Researcher: The target is a phage tail terminator-like protein from Pseudomonas, possibly just one domain of it: MSELFNVRAALRQRLLQVAGLPTGHAWENEGYDPTPGTPWLKEKLMPASTTVASFGSNGASDGLLRDDGVWQITVFYPAGKGTKAAEQMASAICQAFRPGLSGFMTYGETTVVSRKAQAGPAMPEPDWYGIPISVTYYLHRPNS

The starting minibinder has 63 residues: NHSSSSSIAGMSAAERRRAFREAERRARKLAKEEAKELGDDNEEAIEKFYQVLLRLYLKQLQQ

Here is the predicted structure of the unmutated complex.
């Protein structure tokens, strides 16, 4: 479905505008080997539901659909160096995806709307301190 | 209003104008609902939703 690619592209395009973003990028289903000591991130697109957003003159067939989902970014910083760098980056990402007028992201014919951006509990590992960020998004598309 | 076709290709000029006005009405209505859902019912938010949604309704008419 071209909407899934456009959704990921719109979200990724916004993420790459965040100042100071980790330079290591583990895009979903692409190979990536983290360099020790170098901050990195991964992302995962999780579509959730499709509903009828509006009816048209001929019922649902002339209306719009609404797709809802979650895009999860996890940032990883070297373990044992405190929490500040990771926390500041998580906050910057949440700000980049905050709901409101700034939460509209367009790629091709698709406009993705950010509904919520929230950091989750830290995920410490032997070499990495990770913070997941969940972006709850939706978009509309023709039911044709 | 009734229509014998859901696409522009089968419409008279008058039917096209009515279809476009209906698309505008639907987009405006949904835009107000979406802006309210986000808790942001000012005119700037409604207009941004309206432009996005109107394009989708018009694309549907052209298919």

What does the site look like?

Modeller: It spans strands and loops, with target L64, L101, F104, V113, Y138 and H140 among charged residues such as D62, R66 and E109. The binder's second helix supplies most contacts, and its first helix adds mainly polar ones. Every structure and binding outcome here comes from computation rather than measurement.

Researcher: Taking that design as the baseline, rate E37D/L53V/Y57E: helps, hurts or neutral?

Modeller: It hurts predicted binding. Binder D37 keeps the salt bridge to target R66 and adds one to R115. But the smaller V53 no longer rests against target H140, and E57, though still against target L64, loses the tyrosine's hydrogen bond to S54. Binder R26 also lets go of target S57. The losses probably outweigh the gain, though no single change can be blamed.

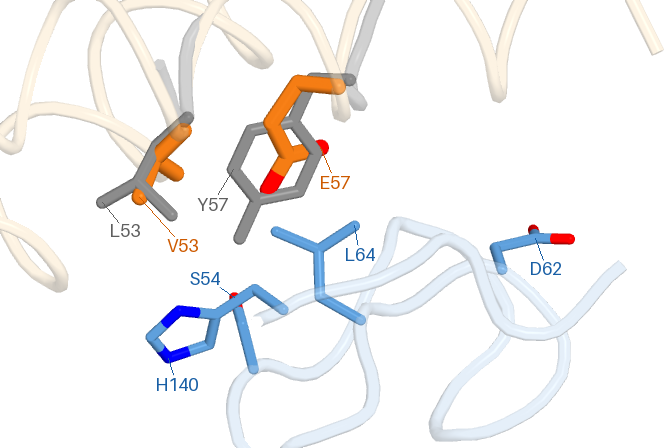
Y57E and L53V near target S54, D62, L64 and H140, with old side chains gray, new ones orange and target residues blue. Here and below, any dashes link polar atoms that lie close in one sampled model; the discussion ignores those that don't recur across predictions.

Researcher: With F49V, would the binder hold the target more firmly?

Modeller: No, less firmly, the prediction says. In the second helix, F49 lies against target F104 and V113, whereas valine reaches only F104. Binder E34 gains contact with target Y138, but this hydrophobic patch appears to need the larger side chain.

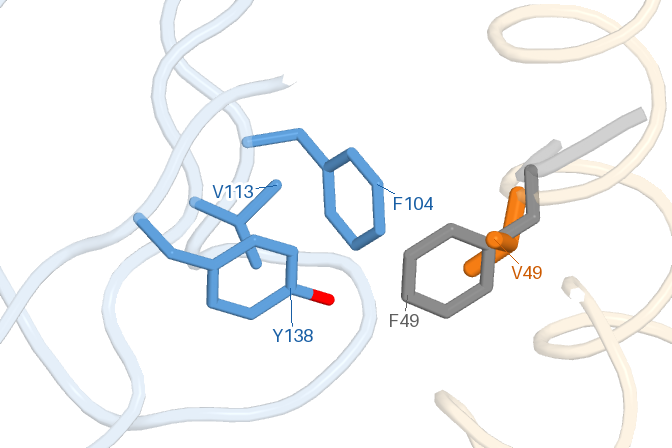
F49V beside target F104, V113 and Y138.

Researcher: Give me a call on E22R: keep, cut or indifferent?

Modeller: Indifferent; predicted binding is flat. This first-helix glutamate has no lasting target contact, and arginine only grazes target S57. Binder K48 gains a hydrogen bond to the backbone of target L101, without evident benefit.

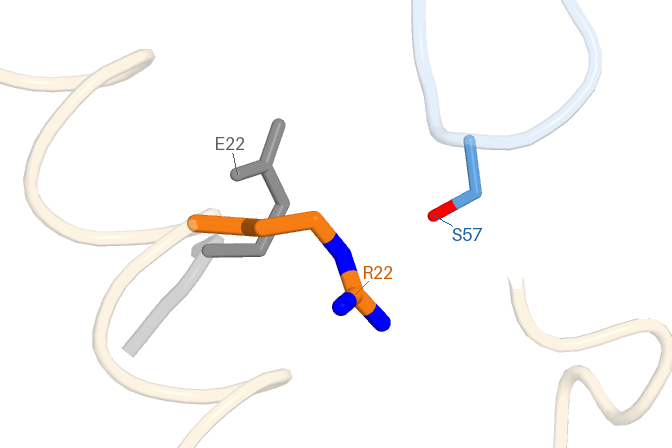
E22R with target S57.

Researcher: Is the I8V candidate a poorer binder than the baseline?

Modeller: No, it is predicted to be equivalent. Position 8 sits in the binder's opening loop, where neither side chain settles on the target. The same K48 hydrogen bond appears, and the baseline stays.

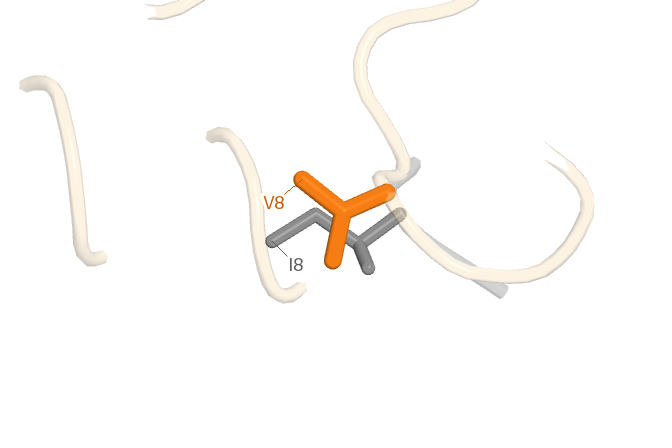
I8V, with no target residue close enough to draw.

Researcher: How do you rate R26H/L30I/L38A?

Modeller: It hurts badly in the prediction, and the binder has no reliable placement. In the baseline's first helix, R26 touches target G56 and hydrogen-bonds to S57. Binder L30 brushes target A53, S54, L64 and H140, while binder L38 brushes target V113 and Y138. Those light contacts may help seat the helix, but the responsible change is unclear.

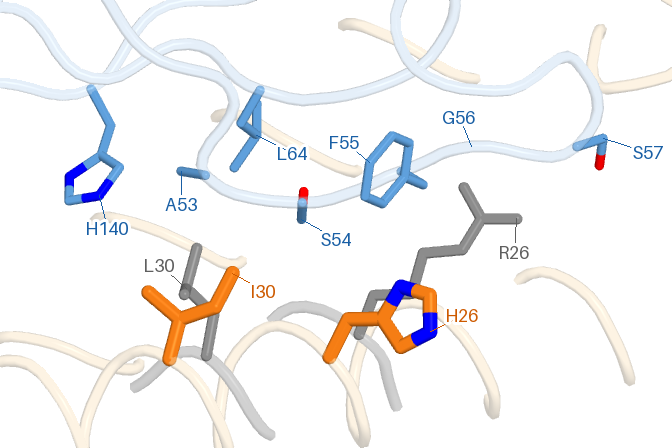
R26H and L30I near target A53, S54, F55, G56, S57, L64 and H140.

Researcher: Would A45V give a firmer hold?

Modeller: Yes, a firmer one is predicted, and this becomes the baseline. Alanine in the second helix hardly reaches target L101, while valine nestles against both G100 and L101. Its extra methyl groups plausibly fill space beside that loop. Binder L38 also gains contact with target V113, and binder R26 trades target G56 and S57 for a hydrogen bond to the D62 backbone.

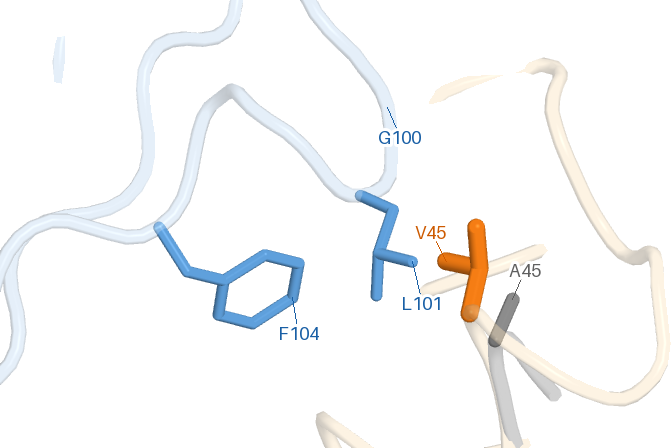
A45V beside target G100, L101 and F104.

Researcher: Keep, cut or indifferent on E34K/E37Y/F49D?

Modeller: Cut; predicted binding worsens sharply, with no trustworthy pose. In the baseline, binder E34 and E37 both pair with target R66, and E34 hydrogen-bonds to target Y138 and H140. Binder F49 covers target F104, V113 and Y138. This candidate removes both acids, brings a positive charge toward an arginine and puts a carboxylate on a hydrophobic patch. Any of those could be costly.

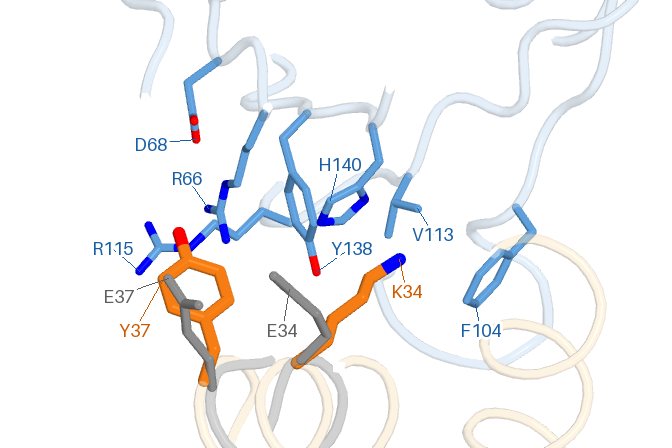
E37Y and E34K laid onto the earlier design's pose, near target R66, D68, F104, V113, R115, Y138 and H140.

Researcher: Does E34Y/E37R/E44Y make a poorer binder than the baseline?

Modeller: Yes, a far poorer one by prediction. Binder Y34 lies against target R66, Y138 and H140 and hydrogen-bonds to R66 and H140, but cannot form a salt bridge. Binder R37 loses its hold on R66, and Y44 only skims target L101, where glutamate made proper contact. Binder L38 leaves target P99, V113 and R115. Gains from binder R26 to target D62 and binder L56 to target R141 do not compensate. Having no acid left for R66 is one plausible cause.

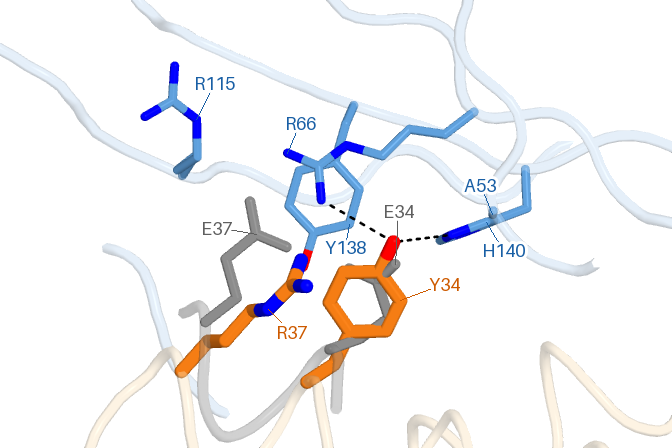
E34Y and E37R near target A53, R66, R115, Y138 and H140.

Researcher: Rate E34S/L53F/Q60I.

Modeller: It helps predicted binding and becomes the baseline, still carrying A45V. Binder S34 gives up the glutamate's salt bridge and hydrogen bonds, just grazing target Y138, so those bonds are dispensable in this combination, where E37 remains. Binder F53 meets target H140 as leucine did, now with an aromatic ring. Binder I60 loses glutamine's hydrogen bond to the target G63 backbone but sits against D62 and P142.

Elsewhere, binder V45 reaches target F104 and binder L56 reaches target R141, while binder L38 leaves target V113. Better nonpolar packing may explain the gain, but the credit belongs to the set.

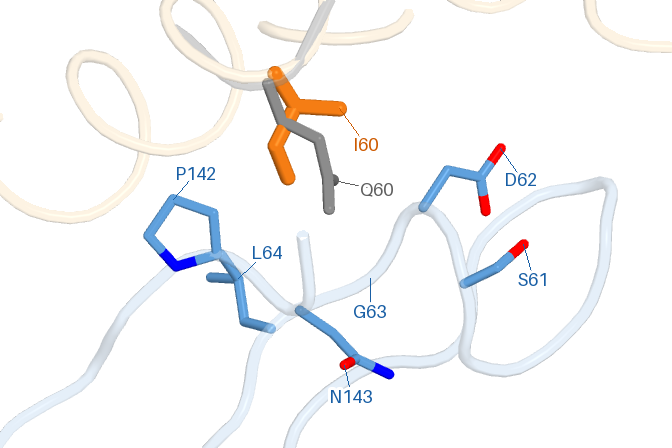
Q60I among target S61, D62, G63, L64, P142 and N143.

Researcher: Would the binder grip more firmly with E44K?

Modeller: No, much less firmly in the prediction, which finds no dependable pose. Binder E44 rests against target L101 and has no salt bridge, so its contacts do not explain such a large drop. Reversing the charge might disturb the local electrostatics or the binder's own helix.

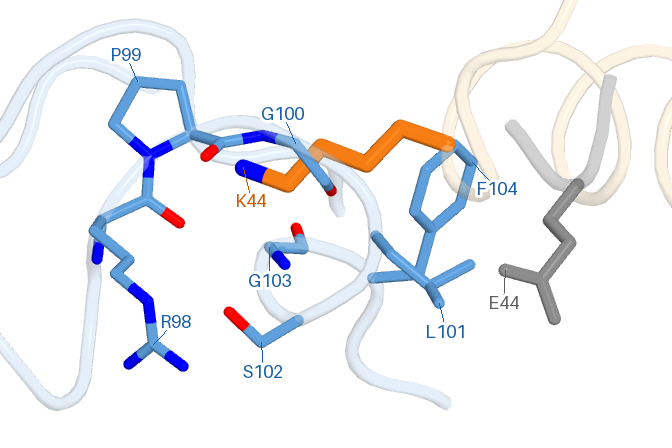
E44K laid onto the earlier design's pose, beside the target stretch from R98 to F104.

Researcher: What is your call on S6G/I8V/E22R?

Modeller: Indifferent; computed binding is about level. None of the original residues engages the target steadily. Binder G6 now brushes target N58 and D62, binder R22 brushes target S57, and V8 stays free. Such glancing contacts seem to add little, and the changes are not carried forward.

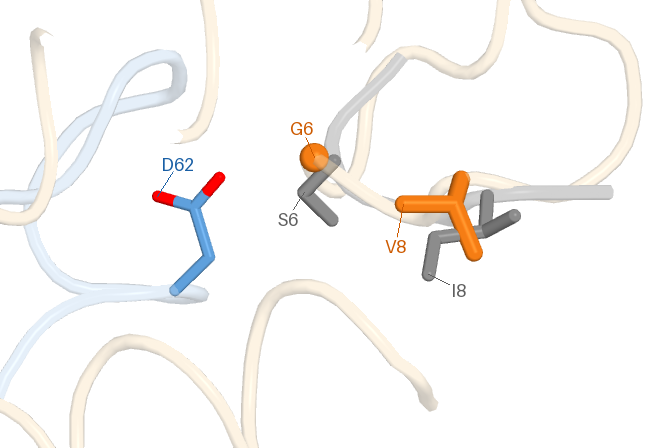
S6G and I8V with target D62.

Researcher: Is R26S/L56G/I60L poorer than the baseline?

Modeller: Yes, it is predicted to be poorer. Binder S26 loses arginine's hydrogen bonds to the backbone of target F55 and D62. Binder L56 fits against target L64, H140, R141 and P142, whereas glycine scarcely touches L64 and P142 and tends to destabilize helices. Binder L60 keeps target D62 and P142 and adds G63, and binder F53 gains target L64. That makes positions 26 and 56 the likelier sources of the loss.

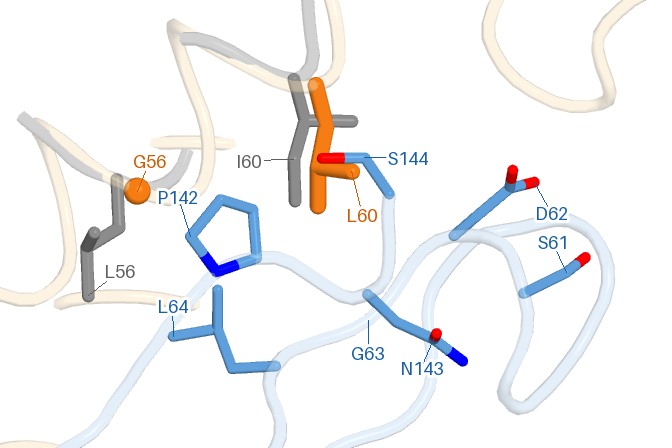
I60L and L56G near target S61, D62, G63, L64, P142, N143 and S144.

Researcher: On this baseline, does I8V help, hurt or do neither?

Modeller: It is predicted to be neutral. The loop residue again has no stable partner. Binder V45 loses contact with target F104 and binder K48 with target L101, without a clear cost.

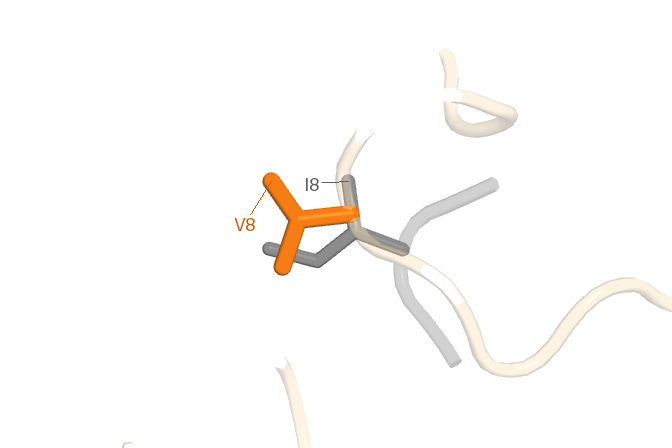
I8V, with no target residue within drawing range.

Researcher: Would E22R alone tighten the hold here?

Modeller: No, the modelled hold is about as firm as before. Neither glutamate nor arginine keeps a target contact, which probably explains why this charge reversal is tolerated.

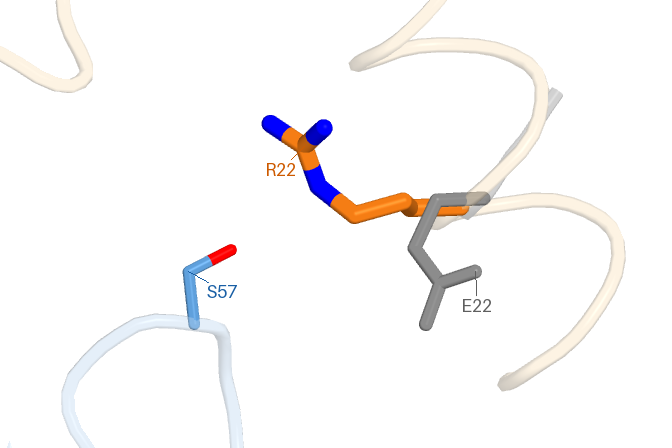
E22R shown with target S57.

Researcher: Keep, cut or indifferent on V45D?

Modeller: Cut; predicted binding falls steeply. Valine touches target L101 and F104, and aspartate retains only L101. New contacts from binder E37 to target R115 and binder V52 to target F104 do not rescue it. The two side chains are similar in size, so the likely cost is a charge pressed against a hydrophobic surface. That fits valine's advantage over alanine too.

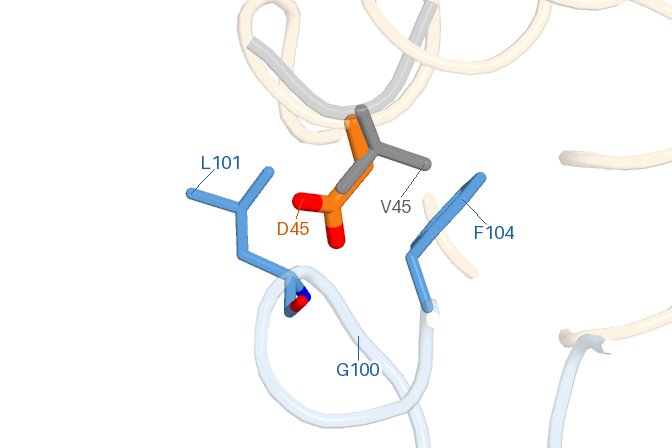
V45D beside target G100, L101 and F104.

Researcher: Is A13P/F53V/I60A a poorer binder than the baseline?

Modeller: Yes, poorer by prediction. Binder position 13 stays clear of the target, though proline could affect the first helix. Binder V53 still meets target H140 with a smaller surface, and A60 only skims target D62 and P142. Binder V45 loses target F104 and binder L56 loses target R141, while binder L30 gains target H140 and binder E37 pairs with target R115. Reduced bulk at 53 and 60 is a reasonable explanation, though neither is isolated.

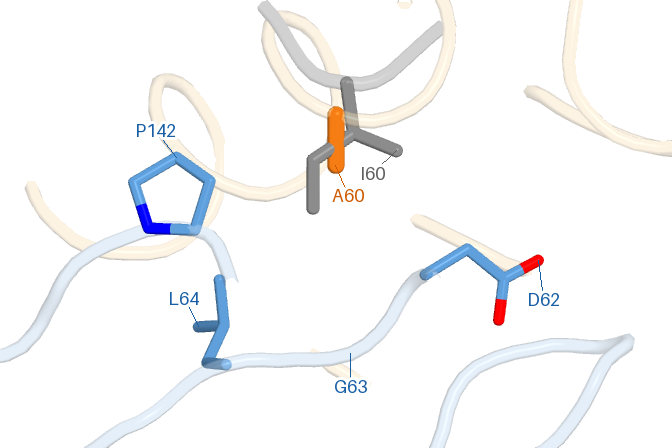
I60A near target D62, G63, L64 and P142.

Researcher: How does S7N rate?

Modeller: Neutral, according to the prediction. It exchanges one small polar residue for another in the binder's opening loop, and neither stays in contact with the target. The baseline is unchanged.

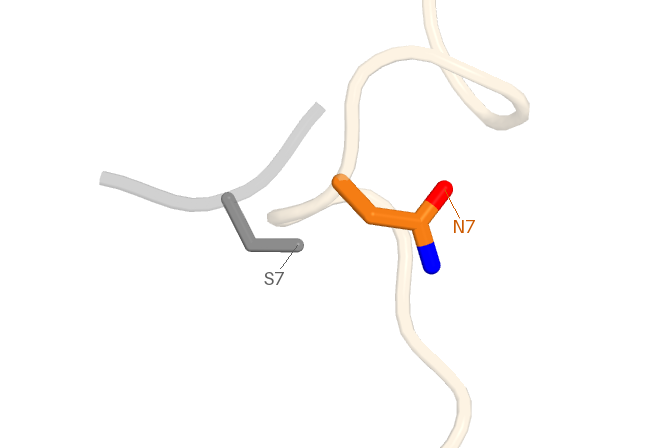
S7N, with no target residue near enough to draw.

Researcher: Which design comes out best overall?

Modeller: The one carrying E34S/A45V/L53F/Q60I. It is predicted to bind far better than the start, with a confidently modelled interface: NHSSSSSIAGMSAAERRRAFREAERRARKLAKESAKELGDDNEEVIEKFYQVFLRLYLKILQQ

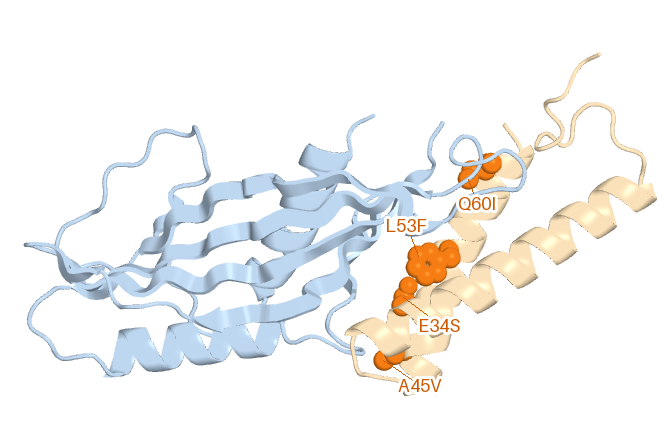
The whole final complex, with the target pale blue, the binder pale orange and side chains that differ from the start as orange spheres.

Researcher: What does this target want from a binder?

Modeller: The predictions favor a well-filled, largely nonpolar face on the second helix. Single changes give the clearest evidence: valine at binder 45 against target L101 and F104, phenylalanine at 49 over target F104, V113 and Y138, and glutamate rather than lysine at 44. Combined changes suggest bulky hydrophobic side chains at binder 53, 56 and 60, covering target H140, L64 and P142. Binder L38, K48 and V52 add packing against target R115, the L101 and F104 pair, and T111, respectively.

Around that face, the favored design keeps an acid at binder 37 for target R66, R26 for the target's F55 and D62 backbone, and Y57 for target S54 and L64. Binder K59 pairs with target E109 and binder Q63 with target S144, though neither is varied. Serine suffices at binder 34 in this setting, and the changes at 6, 7, 8 and 22 make little difference.

The predictions argue against charge on the hydrophobic patch, lysine at binder 44 and shrinking the side chains that fill the interface. Less directly, they also disfavor leaving target R66 without an acidic partner.